Mutating a nanobody against the bacterial toxin RelE

The target is RelE, the toxin of a bacterial addiction module, or toxin–antitoxin pair.

Target sequence: MKKIVILPSFERSIRRFTSTEKDRLIITLEKFNDFLVTGRISSGLGFKKIRHDIYEFRIDIRLRVIVKDEDDALYMVLAGTHEDIKRYLKDFS

Starting nanobody: QVQLQESGGGLVQPGGSLRLSCAASGTDSILPMPGWYRQAPGKERELVASITRRGSRFYAESVEGRFTISRDNVKNTLYLQMNSLKPEDTAMYYCRDWSEDSWGQGTQVTVSS

The predicted pose of the binder on its target:
């Protein structure tokens, strides 16, 4: 199983989450970890590739997590809205 | 409310090990996402490791493979096992749950040759 690494950008992006949003994120992180361990994707996770080595999965209908898949680890990059992700990806390259 | 008390810091040589403890009081509930943070002089506080209620573990890149977070839900205590310590690990270490905005006094870890 690939290791999961939290980047400072991810920690900063979740500081503004409400307590309800943080609770949803915790559930989502557990679903993602289960997927990495078992290979089985739970319904509603919405795991998909969006660019070279960049994937997303859903927290809820509004909020998503961006991960970067490198050879040695999965890097948790950002959590936010579609607009937050779009802004990040514009600056990514 | 919930009170978190850090302990286990100290002075250690490079390559050494320490185990930090974080005791929670003021609640019988298992904390949803407790974690360890650290702040070195002149630097921003950074997340070191977090663990979910169900035991999923997450680490900062700088400590992955060297540090292990764990929890004892019976004692309501969070641990950080720190191995292969480096001088750059020198910092004040704090435990905090994602839901809390306040910080305790912390426990000092000093790694020096």
């Amino acid at each position: 199983m690939k290791k999961i690494v939290i980047l400072p950008s991810f920690e900063r992006s979740i500081r503004r989450f409400t307590s309800t949003e943080k609770d949803r994120l915790i559930i989502t992180l557990e679903k993602f970890n289960d997927f990495l361990v078992t290979g089985r994707i739970s319904s509603g996770l919405g795991f998909k590739k969006i660019r070279h080595d960049i994937y997303e999965f859903r927290i809820d209908i509004r909020l998503r997590v961006i991960v970067k898949d490198e050879d040695d680890a999965l890097y948790m990059v950002l959590a936010g809205t579609h607009e937050d992700i779009k802004r990040y990806l514009k600056d990514f390259s | 409310q919930v009170q978190l008390q850090e302990s286990g810091g100290g002075l250690v040589q490079p390559g050494g090990s320490l185990r930090l403890s974080c005791a929670a009081s003021g609640t019988d509930s298992i904390l949803p996402m407790p974690g360890w943070y650290r702040q070195a002089p002149g630097k921003e506080r950074e997340l070191v490791a977090s663990i979910t209620r169900r035991g999923s573990r997450f680490y900062a890149e700088s400590v992955e493979g060297r540090f292990t977070i764990s929890r004892d839900n019976v004692k309501n205590t969070l641990y950080l096992q720190m191995n292969s310590l480096k001088p750059e690990d020198t910092a004040m270490y704090y435990c905090r749950d994602w839901s809390e905005d306040s910080w305790g006094q912390g426990t000092q870890v000093t790694v020096s040759s």

The site spans helices and strands. On the target's helices, hydrophobic I14, L25, I26 and L29 lie among charged and polar residues such as K22, D23, E30, N33 and D34. The strands contribute I4, V5, I6, Y75 and M76. Both chains are numbered sequentially, with no antibody numbering scheme. All structures are computed, and every effect described comes from comparing modelled interfaces, with nothing measured. Each mutant is made from, and compared with, the best design so far, called the parent.

The first mutant is E100→D, shortening a CDR3 residue of the binder that has no consistent contact with RelE. With it applied, predicted binding is about the same, and the parent stays. D100 makes no consistent contact either, so little change is unsurprising, although the binder's F58 loses touch with the target's M76.

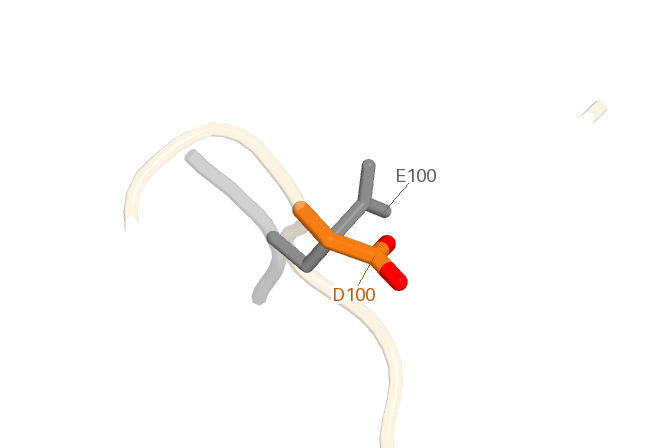
E100→D, with no target residue near enough to draw; in the close-ups, old side chains are gray, new ones orange and target residues blue. Here and below, any dashes link polar atoms that lie close in one sampled model; the discussion ignores those that don't recur across predictions.

R54→K alters a CDR2 arginine that rests against the target's E30, hydrogen-bonds to it through the backbone, and forms salt bridges with E30 and D34. The modelled hold on the target stays much as it was, and the mutation is not kept. K54 retains the backbone bond and the packing but neither salt bridge, which suggests that these charge pairs add little.

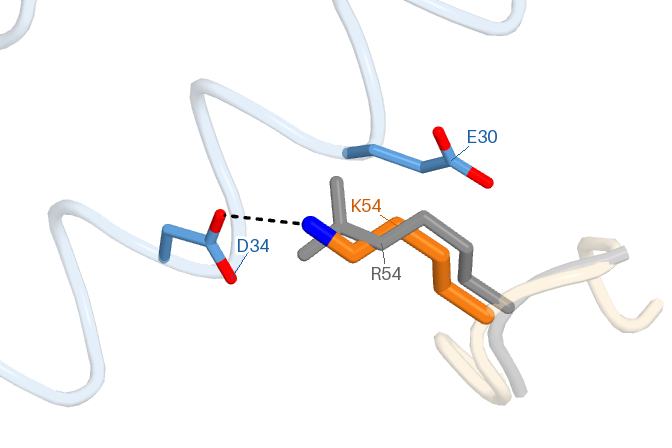
R54→K with the target's E30 and D34.

F58→L/Y59→K changes neighbouring CDR2 residues. F58 sits among the target's I4, I6, L29 and M76, while Y59 makes a backbone-to-backbone hydrogen bond with I6. The pair is predicted to be highly detrimental and is dropped. The model cannot place this mutant reliably, so there are no new contacts to read. Leucine may underfill the hydrophobic patch, or lysine may unsettle the backbone pairing; the mutant cannot separate these explanations.

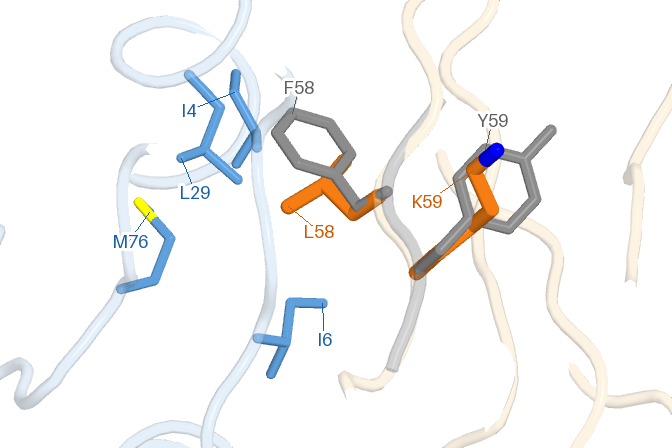
F58→L/Y59→K with the target's I4, I6, L29 and M76.

S56→L replaces a CDR2 serine that touches and hydrogen-bonds to the target's N33. In this mutant the computed hold is stronger, and it becomes the parent. L56 gives up the hydrogen bond but stays against N33 and also reaches L29. Covering more of the target's hydrophobic surface is probably worth more here than the small polar contact.

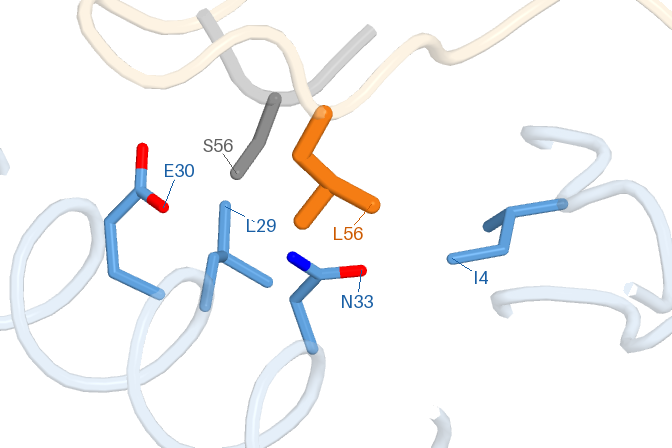
S56→L with the target's I4, L29, E30 and N33.

R54→H/Y59→K alters the binder's arginine beside E30 and D34 and the tyrosine whose backbone pairs with the target's I6. The combination greatly weakens predicted binding and is discarded. No dependable docking emerges. Y59→K is common to this mutant and the earlier one that could not be placed, which makes it a suspect, but it is never tested alone and histidine may contribute.

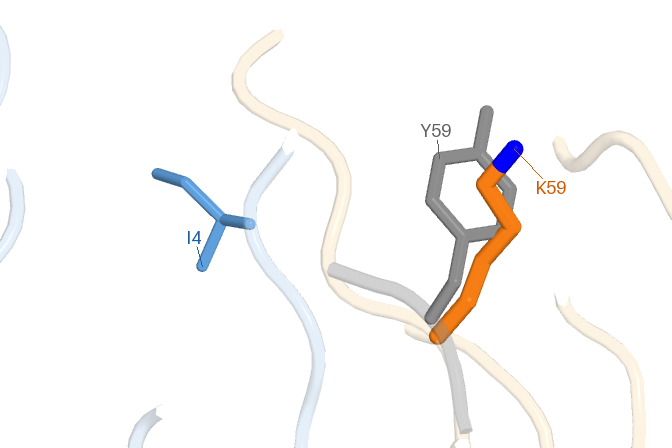
Y59→K with the target's I4.

F58→N puts a small amide in place of the binder's ring, which in this parent contacts the target's I4, I6 and L29. Once it is in the sequence, expected affinity is far lower, and the parent stays. The binding geometry becomes uncertain, this time from a single mutation. The likely reason is that asparagine neither fills the space nor finds polar partners among these aliphatic side chains.

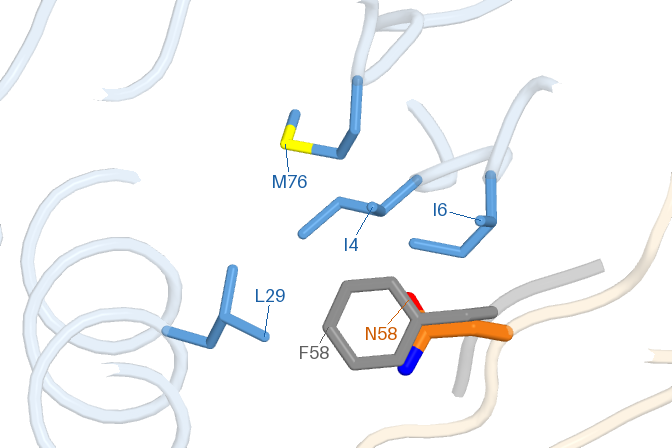
F58→N with the target's I4, I6, L29 and M76.

R54→K/F58→R changes the binder's salt bridge partner for E30 and D34, along with the same ring over I4, I6 and L29. With both applied, predicted binding is sharply reduced, and neither is kept. Again the model settles on no trustworthy arrangement. Since R54→K alone was neutral in the starting design, F58→R is the likelier cause: arginine has the size, but would bring a charge into a hydrophobic patch.

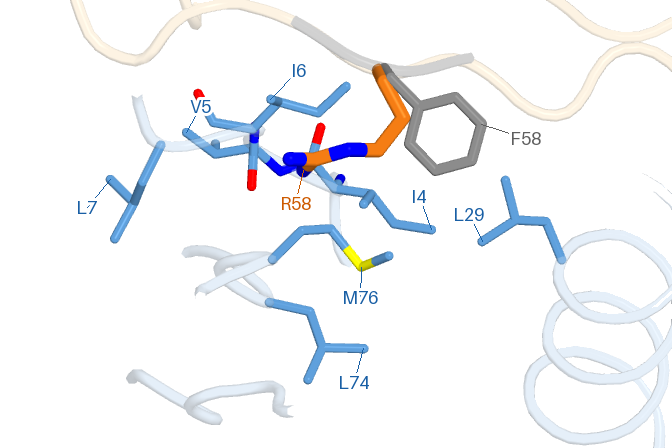
F58→R superimposed on the parent's pose, with the target's I4, V5, I6, L7, L29, L74 and M76.

R54→F puts an aromatic ring where the binder's arginine meets the acidic E30 and D34. The modelled hold loosens, and the parent stays. F54 still lies against E30, but the salt bridges and the backbone hydrogen bond are gone. Nearby, the binder's T52 loses its hydrogen bond and packing with E30, and L56 leaves L29. Lysine also gave up the salt bridges at no evident cost, so a bulky ring disturbing the loop is the better explanation.

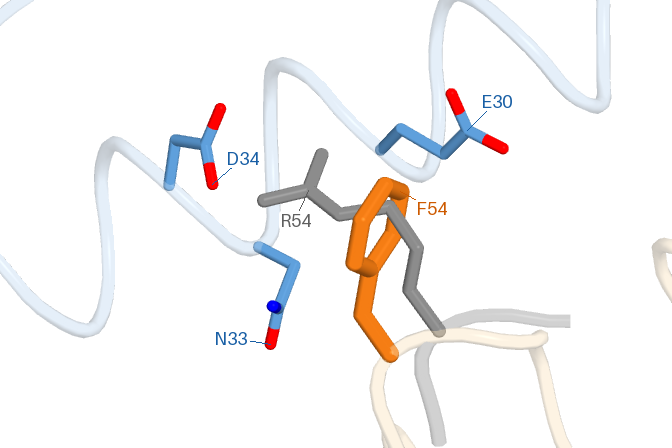
R54→F with the target's E30, N33 and D34.

T52→N/L56→H changes the CDR2 threonine that touches and hydrogen-bonds to the target's E30, and the leucine against L29 and N33. The pair is predicted to harm binding severely and is dropped. The mutant yields no credible complex to inspect. Both replacements may be too polar or the wrong shape for the space beside the helix, but the blame cannot be divided.

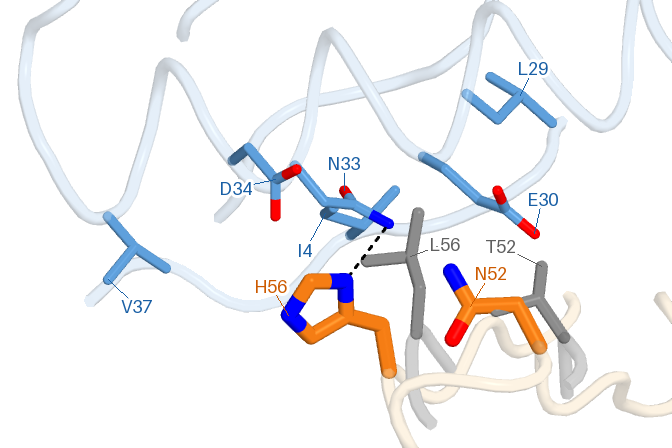
T52→N/L56→H with the target's I4, L29, E30, N33, D34 and V37.

L56→V/S99→R shortens the binder's leucine on L29 and N33 and replaces a CDR3 serine with no lasting target contact. This mutant's computed hold is stronger, and it becomes the parent. R99 lies against the target's D23 and forms a salt bridge with it. V56 contacts E30 and N33 but not L29, and the binder's E61 loses the target's V5. The new charge pair is a plausible source of the gain, though neither mutation is isolated.

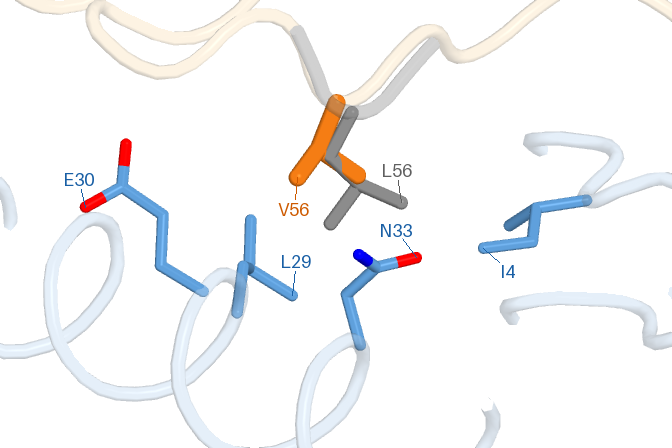
L56→V with the target's I4, L29, E30 and N33.

V56→L/W98→F restores leucine in place of the valine touching E30 and N33. It also shrinks the CDR3 tryptophan that contacts the target's I14, L25 and I26 and makes a backbone hydrogen bond to K22. Together they greatly strengthen predicted binding, and both are carried forward. L56 regains L29, while F98 lacks the hydrogen bond but nestles among I14, K22, L25 and I26. Elsewhere, the binder's P32 meets I26, the R53 backbone bonds to E30, L47 leaves I6, and E61 shifts from Y75 to V5. The smaller ring may let the whole binder seat better, but the restored leucine could share the credit.

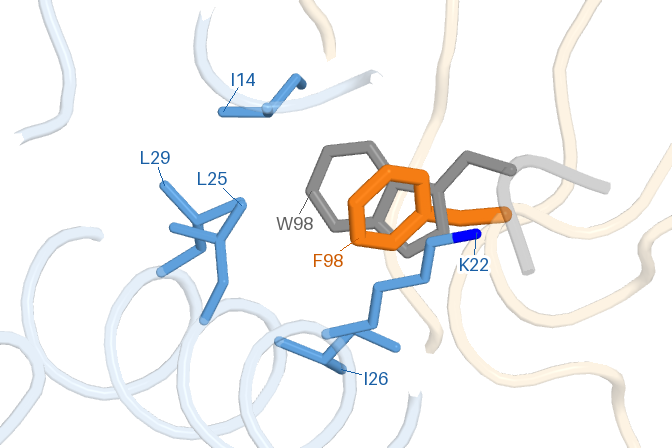
W98→F with the target's I14, K22, L25, I26 and L29.

F98→M replaces the binder's ring among I14, K22, L25 and I26 with a flexible chain. Expected affinity is lower, so phenylalanine stays. M98 keeps K22, L25 and I26 but no longer touches I14, and the binder's L56 slips off L29. Hydrophobicity alone seems insufficient: a rigid ring probably spans this hollow better.

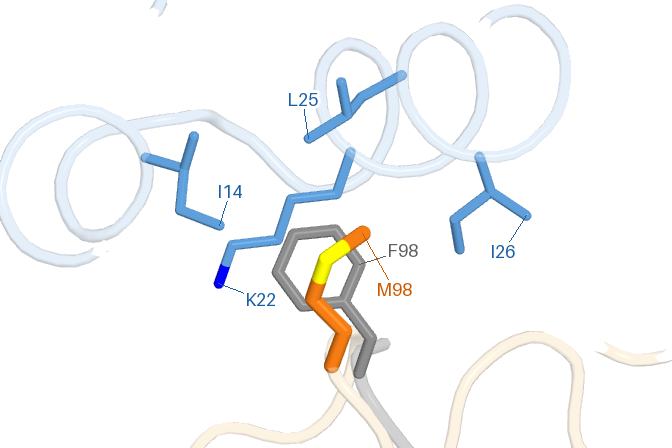
F98→M with the target's I14, K22, L25 and I26.

R54→G removes the side chain from a binder residue that now touches E30, bonds to it through the backbone and forms a salt bridge with D34. Predicted binding is essentially maintained, and the parent stays. G54 makes backbone hydrogen bonds to the target's E30 and N33. The main chain appears to do the useful work here, with the new bond perhaps offsetting the lost side chain.

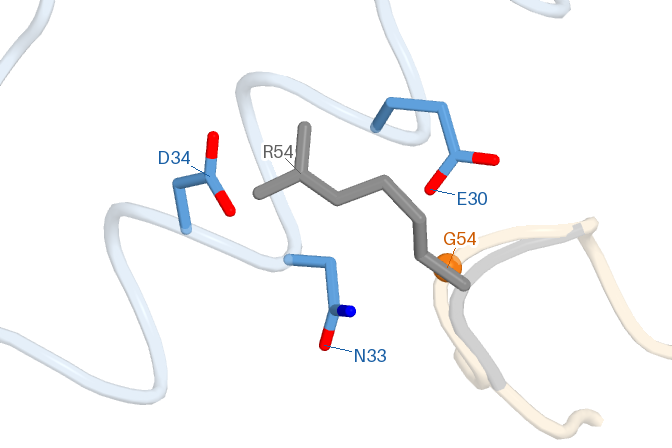
R54→G with the target's E30, N33 and D34.

R54→S/R57→V replaces the same arginine by E30 and D34, and another CDR2 arginine that only grazes the target's I4. The modelled hold hardly changes, and the pair is not kept. S54 preserves the backbone bond to E30 and adds hydrogen bonds to E30 and N33, while V57 remains marginal to I4. Neither positive charge seems necessary.

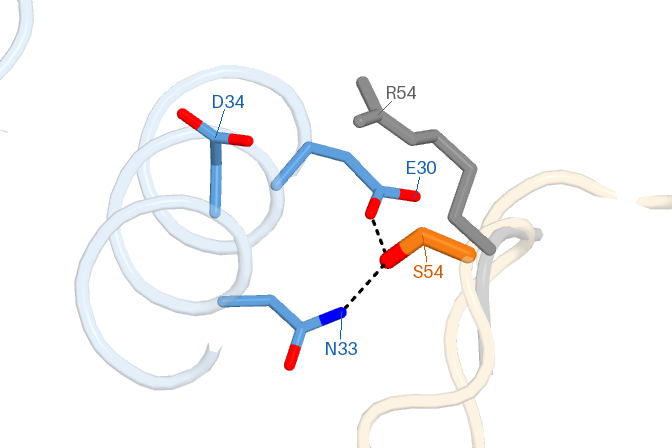
R54→S with the target's E30, N33 and D34.

S29→A changes a CDR1 serine of the binder with no regular target contact. It is predicted to be neutral, and the parent stays. A29 does not engage RelE either, so the missing hydroxyl probably has no bearing on the interface.

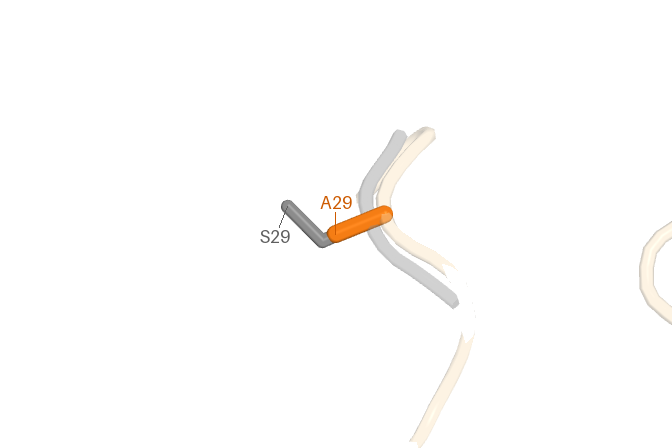
S29→A, with no target residue near enough to draw.

F98→W/R99→Y enlarges the binder's ring among I14, K22, L25 and I26, and replaces the arginine that pairs with D23 and touches I26. In this mutant the computed hold is weaker, and it is discarded. Locally the contacts look richer. W98 adds the target's F17 and a backbone bond to K22, while Y99 lies against K22, D23 and I26 and hydrogen-bonds to both the side chain and backbone of D23. However, the salt bridge is gone, the binder's P32 leaves I26, and R53 and R54 lose their backbone bonds to E30. The bulkier CDR3 may gain its contacts by displacing the other loops, though neither mutation can be singled out.

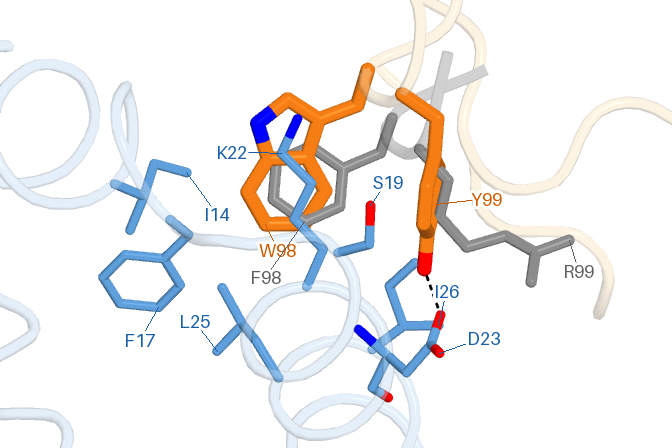
F98→W/R99→Y with the target's I14, F17, S19, K22, D23, L25 and I26.

L56→G strips away the binder's side chain against L29 and N33. This weakens predicted binding, and leucine stays. G56 merely brushes N33, and a regained contact between the binder's L47 and the target's I6 does not make up for it. As with the earlier comparison to serine, this position seems to benefit from hydrophobic bulk.

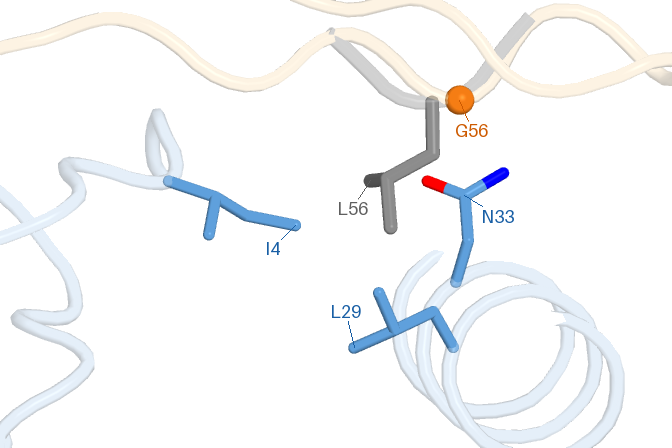
L56→G with the target's I4, L29 and N33.

M33→F changes the CDR1 methionine lying against the target's I26 and L29. With it in the sequence, expected affinity is higher, and the mutation is kept. F33 touches the same residues, and the binder's L47 regains I6, while T52 loses its hydrogen bond to E30 and L56 leaves L29. The contacts alone do not explain the gain; a broad, rigid ring may simply cover the helix more snugly.

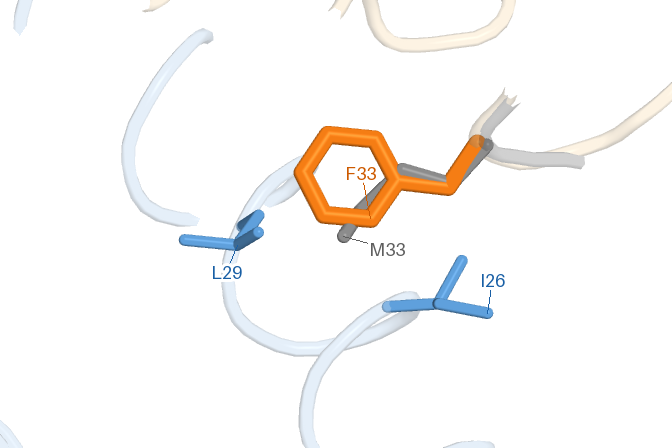
M33→F with the target's I26 and L29.

That mutant is the best design overall. It carries M33→F/S56→L/W98→F/S99→R and is predicted to bind far better than the starting nanobody, with a confidently modelled interface.

Final sequence: QVQLQESGGGLVQPGGSLRLSCAASGTDSILPFPGWYRQAPGKERELVASITRRGLRFYAESVEGRFTISRDNVKNTLYLQMNSLKPEDTAMYYCRDFREDSWGQGTQVTVSS

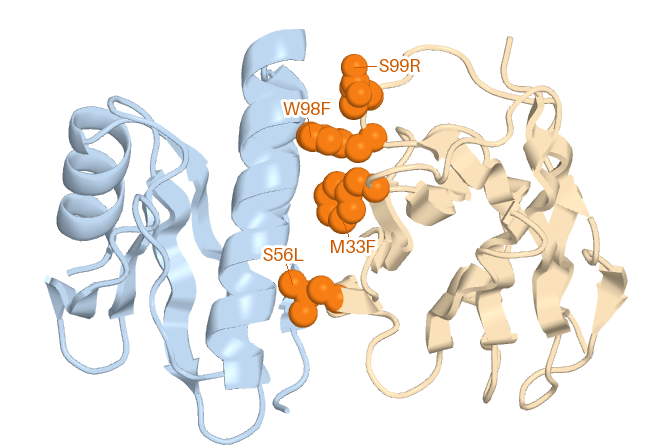
The final complex, with the target pale blue, the binder pale orange and side chains that differ from the start as orange spheres.

Against RelE, the predictions favor well-fitted hydrophobic side chains from all of the binder's CDRs. Phenylalanine suits position 58 over the target's I4, I6, L29 and M76, position 33 over I26 and L29, and position 98 among I14, K22, L25 and I26. At 56, leucine does better than serine or glycine, and in the final model it lies against the target's I4 and N33.

Around this core, the predictions favor keeping the backbone pairing of the binder's Y59 with the target's I4 and I6, and the backbone bonds from positions 53 and 54 to E30. Arginine at 99 complements the target's D23, although its contribution is never isolated. In the final model the framework also supplies salt bridges, from E44 to the target's R15 and from E64 to K3, and the binder's R96 sits near the like-charged K22; none of these positions has been tested. Binder positions 29, 57 and 100 tolerate the changes tried, and 54 accepts lysine, glycine or serine.

The predictions argue against a polar or charged residue at 58, phenylalanine at 54 and methionine at 98. They also suggest caution with Y59→K, T52→N/L56→H and the bulky F98→W/R99→Y, all seen only in combinations. An added contact is best judged by whether the rest of the binder stays seated.